# Tuning a minibinder against a Knr4/Smi1-like protein

The target is a Knr4/Smi1-like domain-containing protein from Shouchella.

Target sequence: MSSTLKEILDSLKEALNEEGKIKSLLTSEECFCSFNEPVTENHLSQFEKDQGINIPSDFKEFLSLHNGARIYESMYSGEPAGGGLELFALDQMKEAQKYLDTKDIPIAFLLEECHLIINKKKVRERNPNYLYILEDVGEARPLNSSFEMFLERYILSQGSVFWEWNASAEVYYRSYPRKDSLF

Starting minibinder: MIKLKVTLRPFEDKNGDEFYGFLVETEEGDLIPVPLEPPAGDEEEAEEIFRAFAENVSAYLQRRERRR

Predicted starting complex, target first:
């Protein structure tokens, strides 16, 4: 009945206080989350025509709930201070295409450092791993992730840069001197 | 129901520097590294943070499963 993406978002929202705040256990800082109103069907249809592709179904589902959001935004002196995951509204995506000079679809500004990109070629190939990341310079690199997968990992990691760490299975099974499992 | 295993392990960043962090393993076999920020001073400090983090992950999963 409910979609997986809505379940992920609802689980995050239930952890927020009435002001949309949640404390990160990793940084000990209070963070802010906010969620825009849904995109209209007409606005989304026109956007897809303008882009020349159909938006991936998991990200389209997100837009049908929220035309943009902020997730784990930093706070400074009790006020939102940027950072975290800034998911763009459709009009912001078009603006980002211009200042990034790209035909792919920038869907987020991440940590005020890099952009999350929908790669149109992967979408046309119907490849579920359509997300790329664009840093300061150079070409966008694949994240090997869909939006749904990225979002849940970002939430589970409490807004960490989980994609920057070497995650080979061999590295993870070669621990320092082992203790009994904590779980 | 989604089941996760959370363990405390050393990590390497993209520059090869090593620090403690958490590894979240999904039942599908996905590995999600969660670095500590700032790095813990020793294993005992990391274990304190780990316990709180693991409880938070468990609570997230319970909320996701009980949403219906």
């Amino acid at each position: 009945m409910s979609s997986t993406l809505k379940e992920i978002l609802d689980s995050l929202k239930e952890a927020l206080n009435e002001e949309g705040k949640i404390k990160s256990l990793l940084t000990s800082e209070e963070c802010f989350c906010s969620f825009n109103e849904p995109v209209t069907e007409n606005h989304l249809s026109q956007f897809e025509k303008d882009q020349g592709i159909n938006i991936p179904s998991d990200f389209k589902e997100f837009l049908s709930l929220h035309n943009g959001a902020r997730i784990y935004e930093s706070m400074y002196s009790g006020e939102p201070a940027g950072g975290g995951l800034e998911l763009f509204a459709l009009d912001q995506m078009k603006e980002a295409q211009k200042y990034l000079d790209t035909k792919d679809i920038p869907i987020a500004f991440l940590l005020e450092e890099c952009h999350l990109i929908i790669n149109k070629k992967k979408v046309r190939e119907r490849n579920p791993n359509y997300l790329y990341i664009l840093e300061d310079v150079g070409e966008a690199r694949p994240l090997n992730s869909s939006f749904e997968m990225f979002l849940e990992r970002y939430i589970l990691s409490q807004g960490s840069v989980f994609w920057e760490w070497n995650a080979s299975a061999e590295v993870y099974y070669r621990s320092y001197p082992r203790k009994d499992s904590l779980f | 129901m989604i089941k996760l295993k959370v363990t405390l392990r050393p990590f390497e960043d993209k520059n090869g520097d090593e620090f403690y962090g958490f590894l979240v393993e999904t039942e599908e076999g996905d590995l999600i590294p969660v670095p500590l920020e700032p790095p813990a001073g020793d294993e005992e400090e990391a274990e304190e943070i780990f316990r709180a983090f693991a409880e938070n992950v468990s609570a997230y999963l319970q909320r996701r499963e009980r949403r219906r």

All structures and effects on binding here are computed rather than measured, and rest on how a structure prediction model judges the interface.

## L23K

Problem: What happens when Leu23, on the binder's second strand, becomes lysine?

Solution: L23K is expected to leave affinity about the same. The substitution trades a branched hydrocarbon for a flexible, positively charged side chain. Neither the starting design nor the variant is placed reliably on the target, so there are no dependable contacts to compare. The starting design remains the reference, the best design so far, on which each new variant is built.

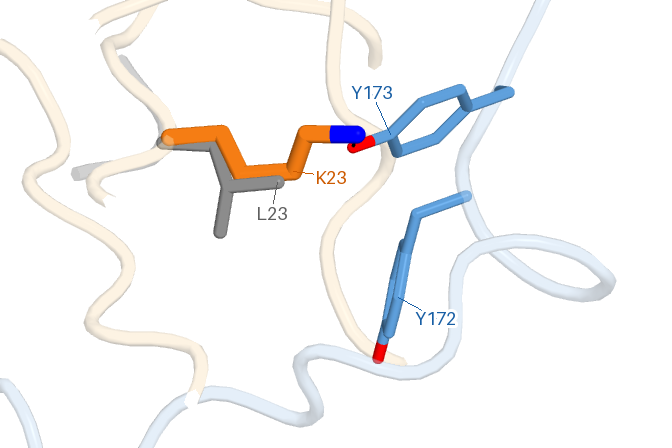
L23K is shown with target Tyr172 and Tyr173, with the old side chain in gray, the new one in orange and the target's residues in blue. Throughout, dashed lines are the polar contacts of just the one model drawn; the text goes by what most predictions agree on, which may be fewer bonds.

## E18V

Problem: How does valine compare with Glu18 on the same binder strand?

Solution: Predicted affinity is essentially unchanged by E18V. Valine generally suits a strand, and the substitution removes a negative charge, but the binder's position on the target remains uncertain. Glu18 stays.

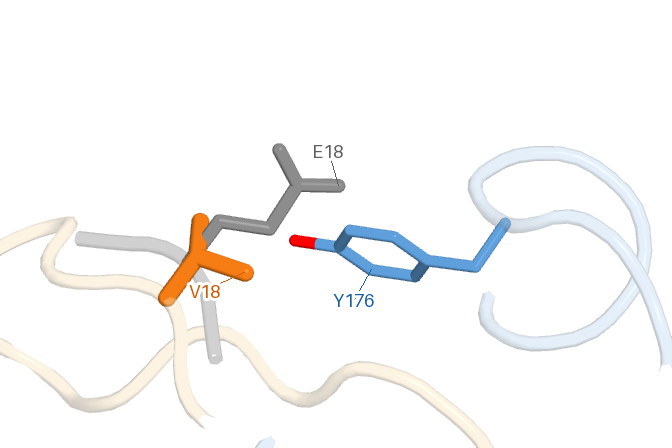
E18V is shown with target Tyr176.

## E43P

Problem: What does proline do in place of Glu43 in the binder's helix?

Solution: E43P is expected to have little effect on affinity. Proline removes the charge and restricts the backbone, yet neither version settles into a clear binding mode. The reference is unchanged.

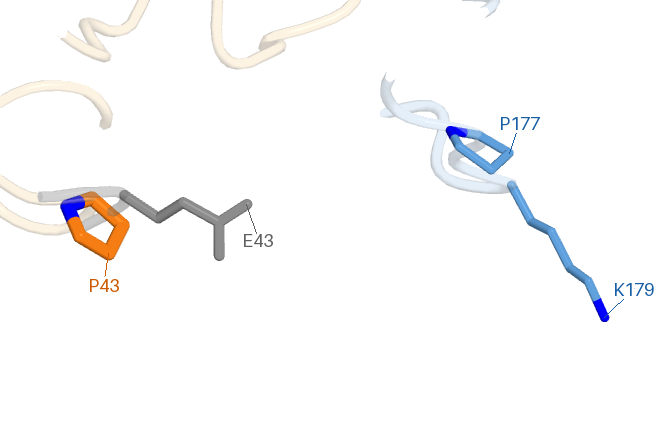
E43P is shown with target Pro177 and Lys179.

## N56K/R68L

Problem: What if the binder's helical Asn56 becomes lysine and its last residue, Arg68, becomes leucine?

Solution: N56K/R68L is expected to reduce affinity. The helix gains a positive charge, while the tail swaps one for a hydrophobic group. With no trustworthy docked structure, contacts cannot explain the decline, and neither substitution can be singled out. Both are dropped.

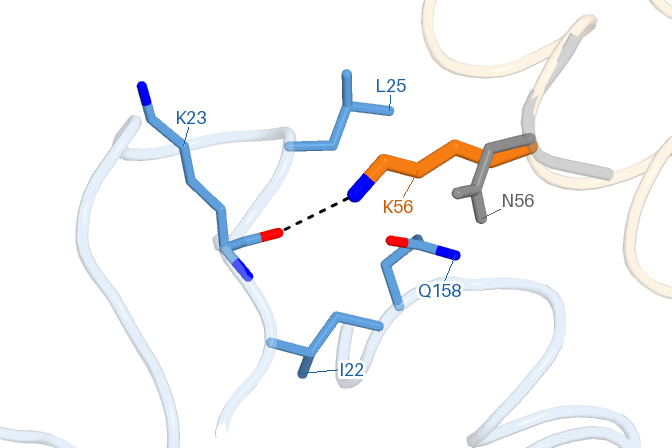
N56K is shown with target Ile22, Lys23, Leu25 and Gln158.

## E12K/E55Q

Problem: How does the binder respond to lysine for Glu12 on its first strand and glutamine for Glu55 in its helix?

Solution: Affinity is expected to hold roughly steady with E12K/E55Q. One negative charge is reversed and another neutralized, but this shift in net charge leaves the binding geometry unresolved. The reference keeps both glutamates.

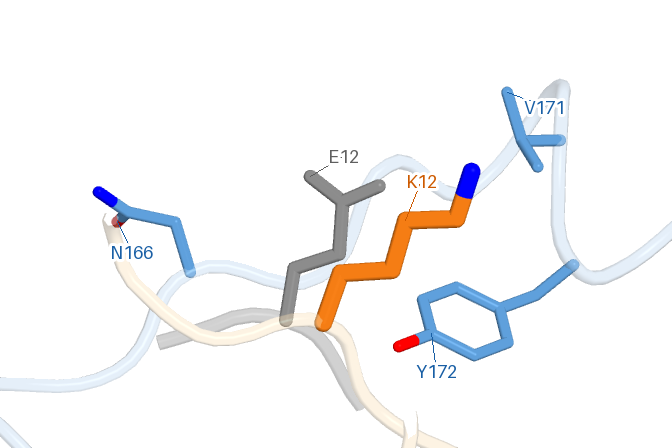
E12K is shown with target Asn166, Val171 and Tyr172.

## R63F/R68Q

Problem: What follows from changing Arg63 in the binder's helix to phenylalanine and its terminal Arg68 to glutamine?

Solution: Together, R63F/R68Q are expected to reduce affinity. Positive side chains give way to an aromatic ring and a neutral amide. The complex is too uncertain before and after to reveal a cause, and the pair is set aside.

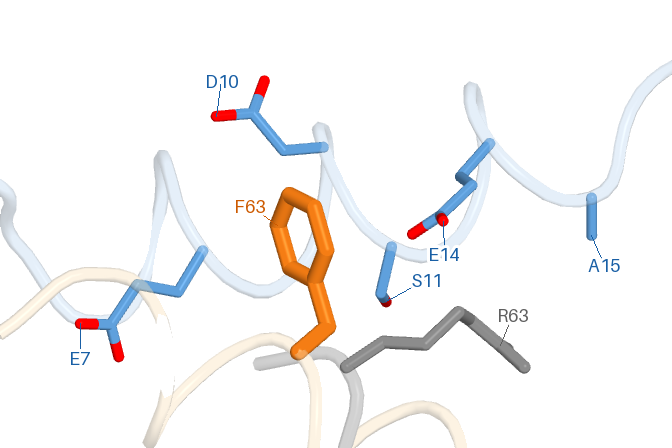
R63F is shown with target Glu7, Asp10, Ser11, Glu14 and Ala15.

## D13M/P33F

Problem: What is the effect of methionine for Asp13 on the binder's first strand, along with phenylalanine for Pro33 on its third?

Solution: The prediction for D13M/P33F is reduced affinity. Both substitutions add hydrophobic bulk, which generally pays off only where it meets a matching surface. The binder still has no well-defined placement, so the reason for the loss is open. Neither change is kept.

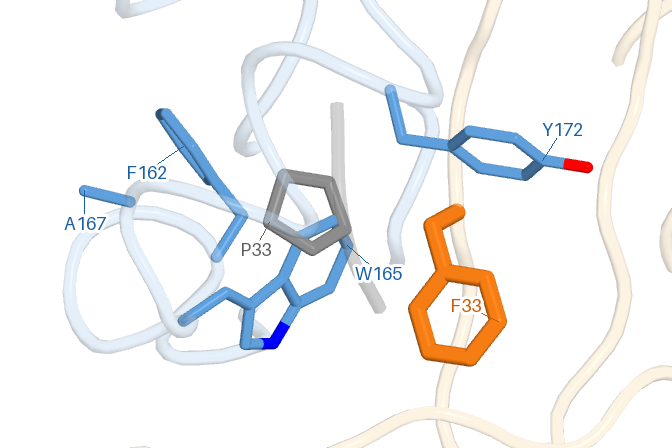
P33F is shown with target Phe162, Trp165, Ala167 and Tyr172.

## F53L

Problem: How does leucine compare with Phe53 in the binder's helix?

Solution: F53L is expected to reduce affinity. Leucine is still hydrophobic, but it is smaller and lacks the flat ring. That ring may support packing within the binder or against the target, although there are no reliable contacts to confirm this. The starting design is still the reference.

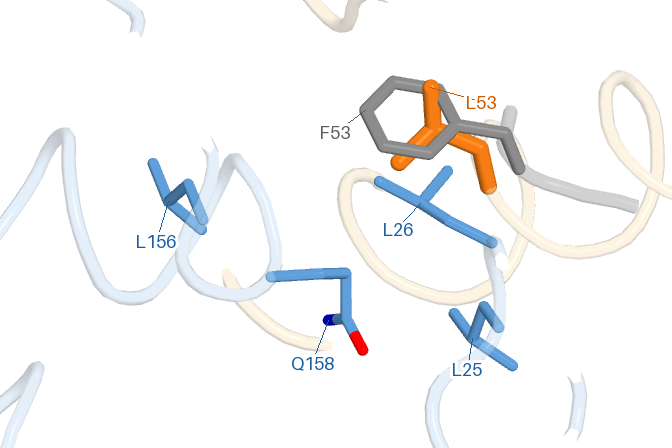
F53L is shown with target Leu25, Leu26, Leu156 and Gln158.

## R51D

Problem: What happens when Arg51 in the binder's helix becomes aspartate?

Solution: R51D is expected to enhance affinity greatly. Where the Arg51 design has no settled position, the variant docks in a defined way, with binder Asp51 forming a salt bridge to target Lys179.

Charge complementarity is the likely explanation. In this arrangement an arginine would bring its positive charge close to the lysine's, whereas aspartate offers attraction. Turning repulsion into attraction may be what lets the rest of the binder engage. The variant becomes the reference.

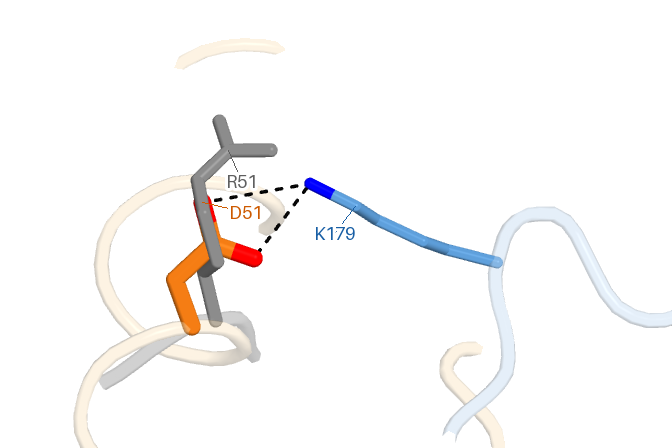
R51D is shown with target Lys179.

## R67N

Problem: What does asparagine do in place of Arg67, at the end of the binder's helix?

Solution: R67N is expected to enhance affinity. Binder Arg67 lies against target Glu7 and makes a salt bridge with target Asp10. Asn67 keeps the Glu7 contact and exchanges the salt bridge for hydrogen bonds to target Ser11 and Glu14.

The surroundings adjust too. Target Ser11 loses hydrogen bonds with binder Tyr60 and Arg63 and gains a backbone hydrogen bond with binder Arg64. Farther away, binder Leu4 comes to rest on target Leu156. The short amide may let the helix sit more comfortably on this polar patch, outweighing the lost charge pair. The reference now carries R51D/R67N.

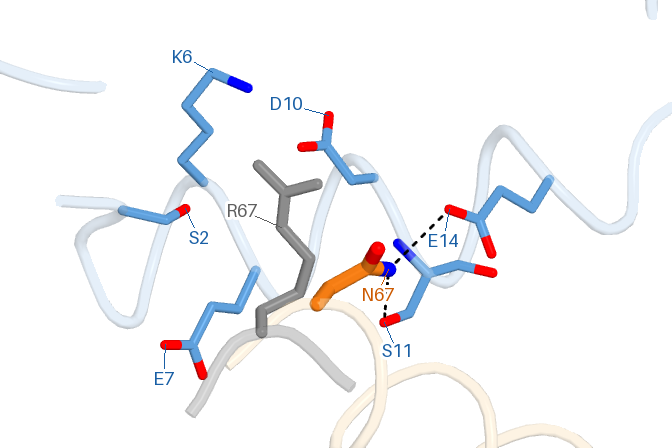
R67N is shown with target Ser2, Lys6, Glu7, Asp10, Ser11 and Glu14.

## K5R/L23V

Problem: What if Lys5 on the binder's first strand becomes arginine while Leu23 on its second becomes valine?

Solution: The K5R/L23V pair is expected to enhance affinity. Binder Lys5 touches target Leu182. Arg5 preserves that contact and also reaches target Asp180, lying against it and forming a salt bridge. Binder Val23 meets target Tyr172 as the leucine does, and binder Glu47 picks up a contact with target Lys179.

Arginine's broad, charged tip is well suited to a carboxylate, and valine favors strand geometry while keeping the contact hydrophobic. Either could contribute, since neither is tested alone. The earlier L23K variant, with its uncertain placement, cannot settle the matter. Both substitutions join the reference.

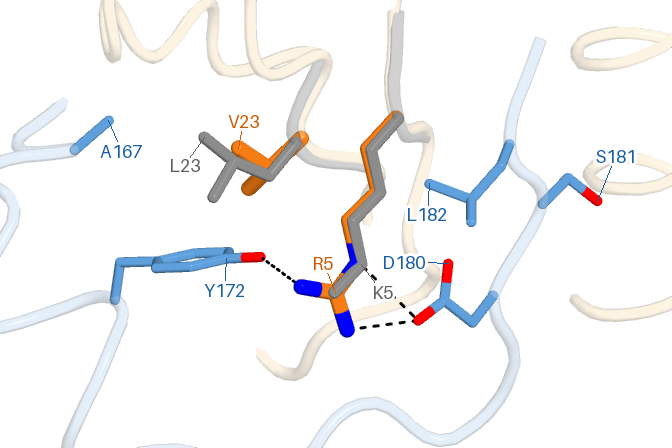
K5R/L23V is shown with target Ala167, Tyr172, Asp180, Ser181 and Leu182.

## V6A

Problem: How does alanine compare with Val6 on the binder's first strand?

Solution: Reduced affinity is expected from V6A. Both residues make a backbone-to-backbone hydrogen bond with target Ser181 and touch target Phe183, and the variant even adds a contact between binder Leu4 and that phenylalanine.

The contacts alone therefore do not explain the result. Alanine may cover less of the aromatic ring or hold the strand's shape less well than a beta-branched residue. The reference keeps Val6.

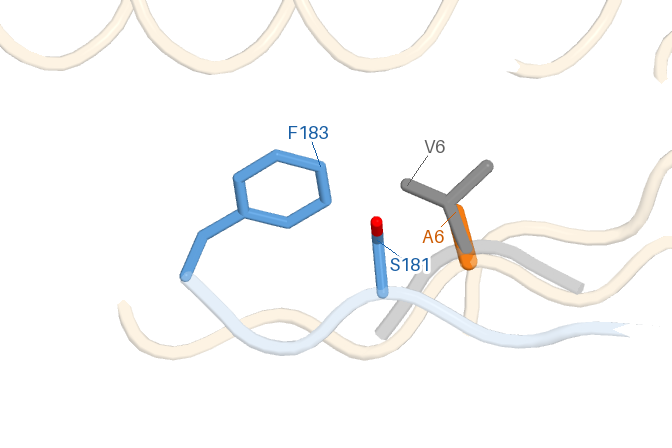
V6A is shown with target Ser181 and Phe183.

## V34N

Problem: What happens when Val34 on the binder's third strand becomes asparagine?

Solution: V34N is expected to reduce affinity sharply. Binder Val34 nestles against target Leu26 and Ser157. In the variant the binder moves on the target, and Asn34 only grazes target Ser168. The losses extend to the first strand: binder Leu4 gives up its contact with target Leu156 and its backbone hydrogen bond with target Phe183, and binder Arg5 loses its salt bridge to target Asp180.

An amide is costly to bury beside a leucine unless its hydrogen bonds are satisfied. That mismatch plausibly drives the shift, which would explain why the damage spreads so far. Val34 stays.

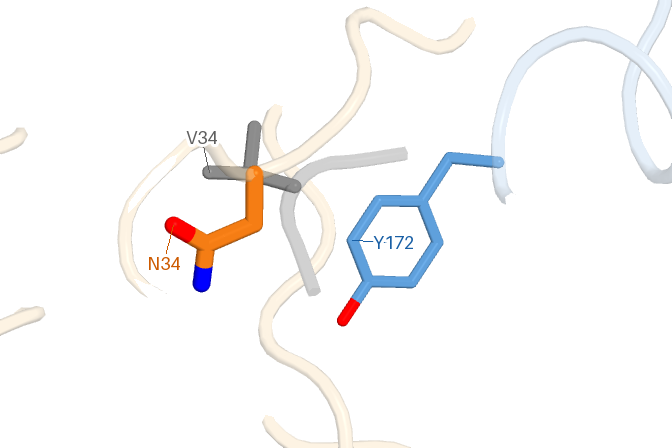
V34N is shown with target Tyr172, with the old binder superimposed on the new pose.

## R9D

Problem: What does aspartate do in place of Arg9 on the binder's first strand?

Solution: This charge reversal, R9D, is expected to reduce affinity. Binder Arg9 hydrogen-bonds to the backbones of target Tyr172 and Ser175 and to the Tyr172 side chain, while lying along Tyr172 and Pro177. Asp9 makes only a glancing contact with target Arg174.

The strand's other contacts also rearrange. Binder Leu4 switches its backbone hydrogen bond from target Phe183 to Ser181, and its packing from target Leu156 to Phe183. Binder Lys3 replaces Arg5 against target Leu182. Aspartate probably fits poorly because it lacks arginine's reach and its side chain cannot donate hydrogen bonds to backbone carbonyls. The reference retains Arg9.

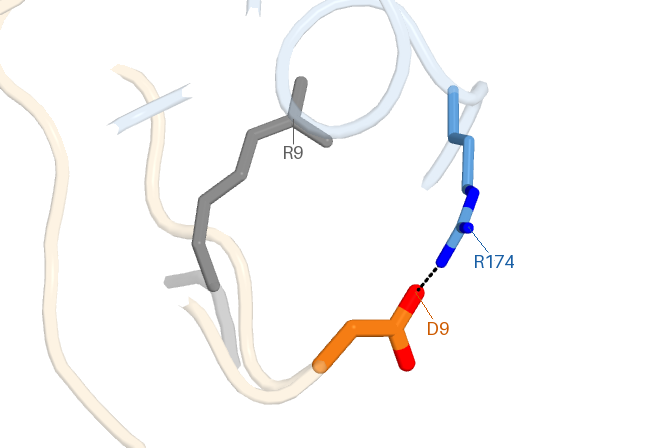
R9D is shown with target Arg174, with the old binder superimposed on the new pose.

## P33I

Problem: How does isoleucine compare with Pro33 on the binder's third strand?

Solution: P33I is expected to reduce affinity. Binder Pro33 sits against target Phe162, Trp165 and Ala167. Ile33 keeps Trp165 and reaches target Tyr172, but loses Phe162 and Ala167. Binder Phe11 also parts from target Trp165, while binder Glu18 gains a salt bridge with target Arg178.

Proline's compact ring seems to fit this aromatic patch better than a branched side chain does, and the new charge pair apparently cannot compensate. The decline with D13M/P33F is consistent with that reading, though it does not isolate position 33. Pro33 stays.

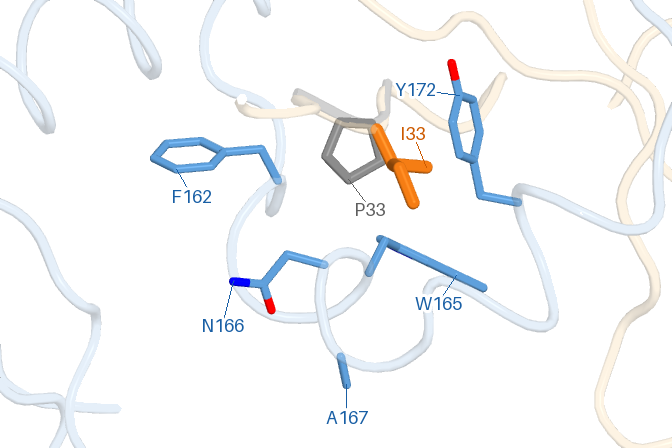
P33I is shown with target Phe162, Trp165, Asn166, Ala167 and Tyr172.

## The final design: K5R/L23V/R51D/R67N

The best design overall carries K5R/L23V/R51D/R67N. Its interface is modelled with confidence, and its predicted affinity is far higher than that of the starting design.

Final sequence: MIKLRVTLRPFEDKNGDEFYGFVVETEEGDLIPVPLEPPAGDEEEAEEIFDAFAENVSAYLQRRERNR

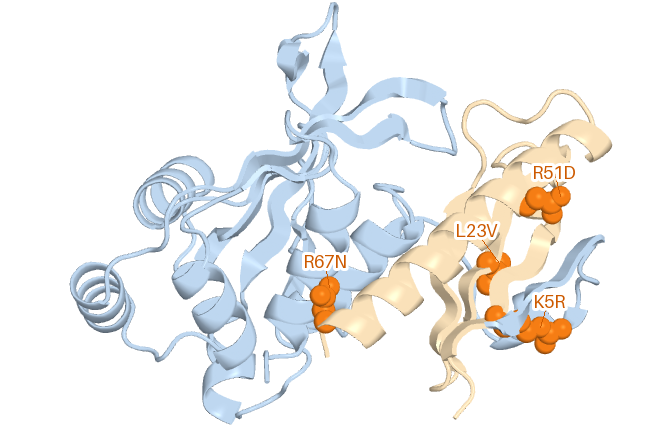
The whole final complex is shown with the target in pale blue, the binder in pale orange and the side chains changed by K5R/L23V/R51D/R67N as orange spheres.

## What this target wants from a binder

The predictions favor a strand that pairs with the target's C-terminal strand. Binder Lys3, Leu4, Val6 and Leu8 make backbone hydrogen bonds along the stretch from target Arg178 to Phe183. On this binder strand, valine is preferred to alanine at position 6, and position 9 favors a long hydrogen-bond donor, arginine, reaching target Tyr172 and Ser175.

Around that pairing, they favor matched charges. The clearest case is an acidic residue at binder position 51, opposite target Lys179. Binder Arg5 opposite target Asp180 fits the same pattern, though its benefit is seen only together with Val23.

On the binder's third strand, compact nonpolar side chains fare best: Pro33 against target Phe162, Trp165 and Ala167, and Val34 against target Leu26 and Ser157. Along the binder's helix, phenylalanine is preferred to leucine at position 53, which meets target Leu26 and Gln158 in the final model. Position 67 favors a short polar amide that can hydrogen-bond to target Ser11 and Glu14.

The predictions argue most strongly against arginine at binder position 51 and a polar residue such as asparagine at 34. They also disfavor an acid at 9, a smaller side chain at 6 and a bulkier one at 33, even when new contacts appear elsewhere.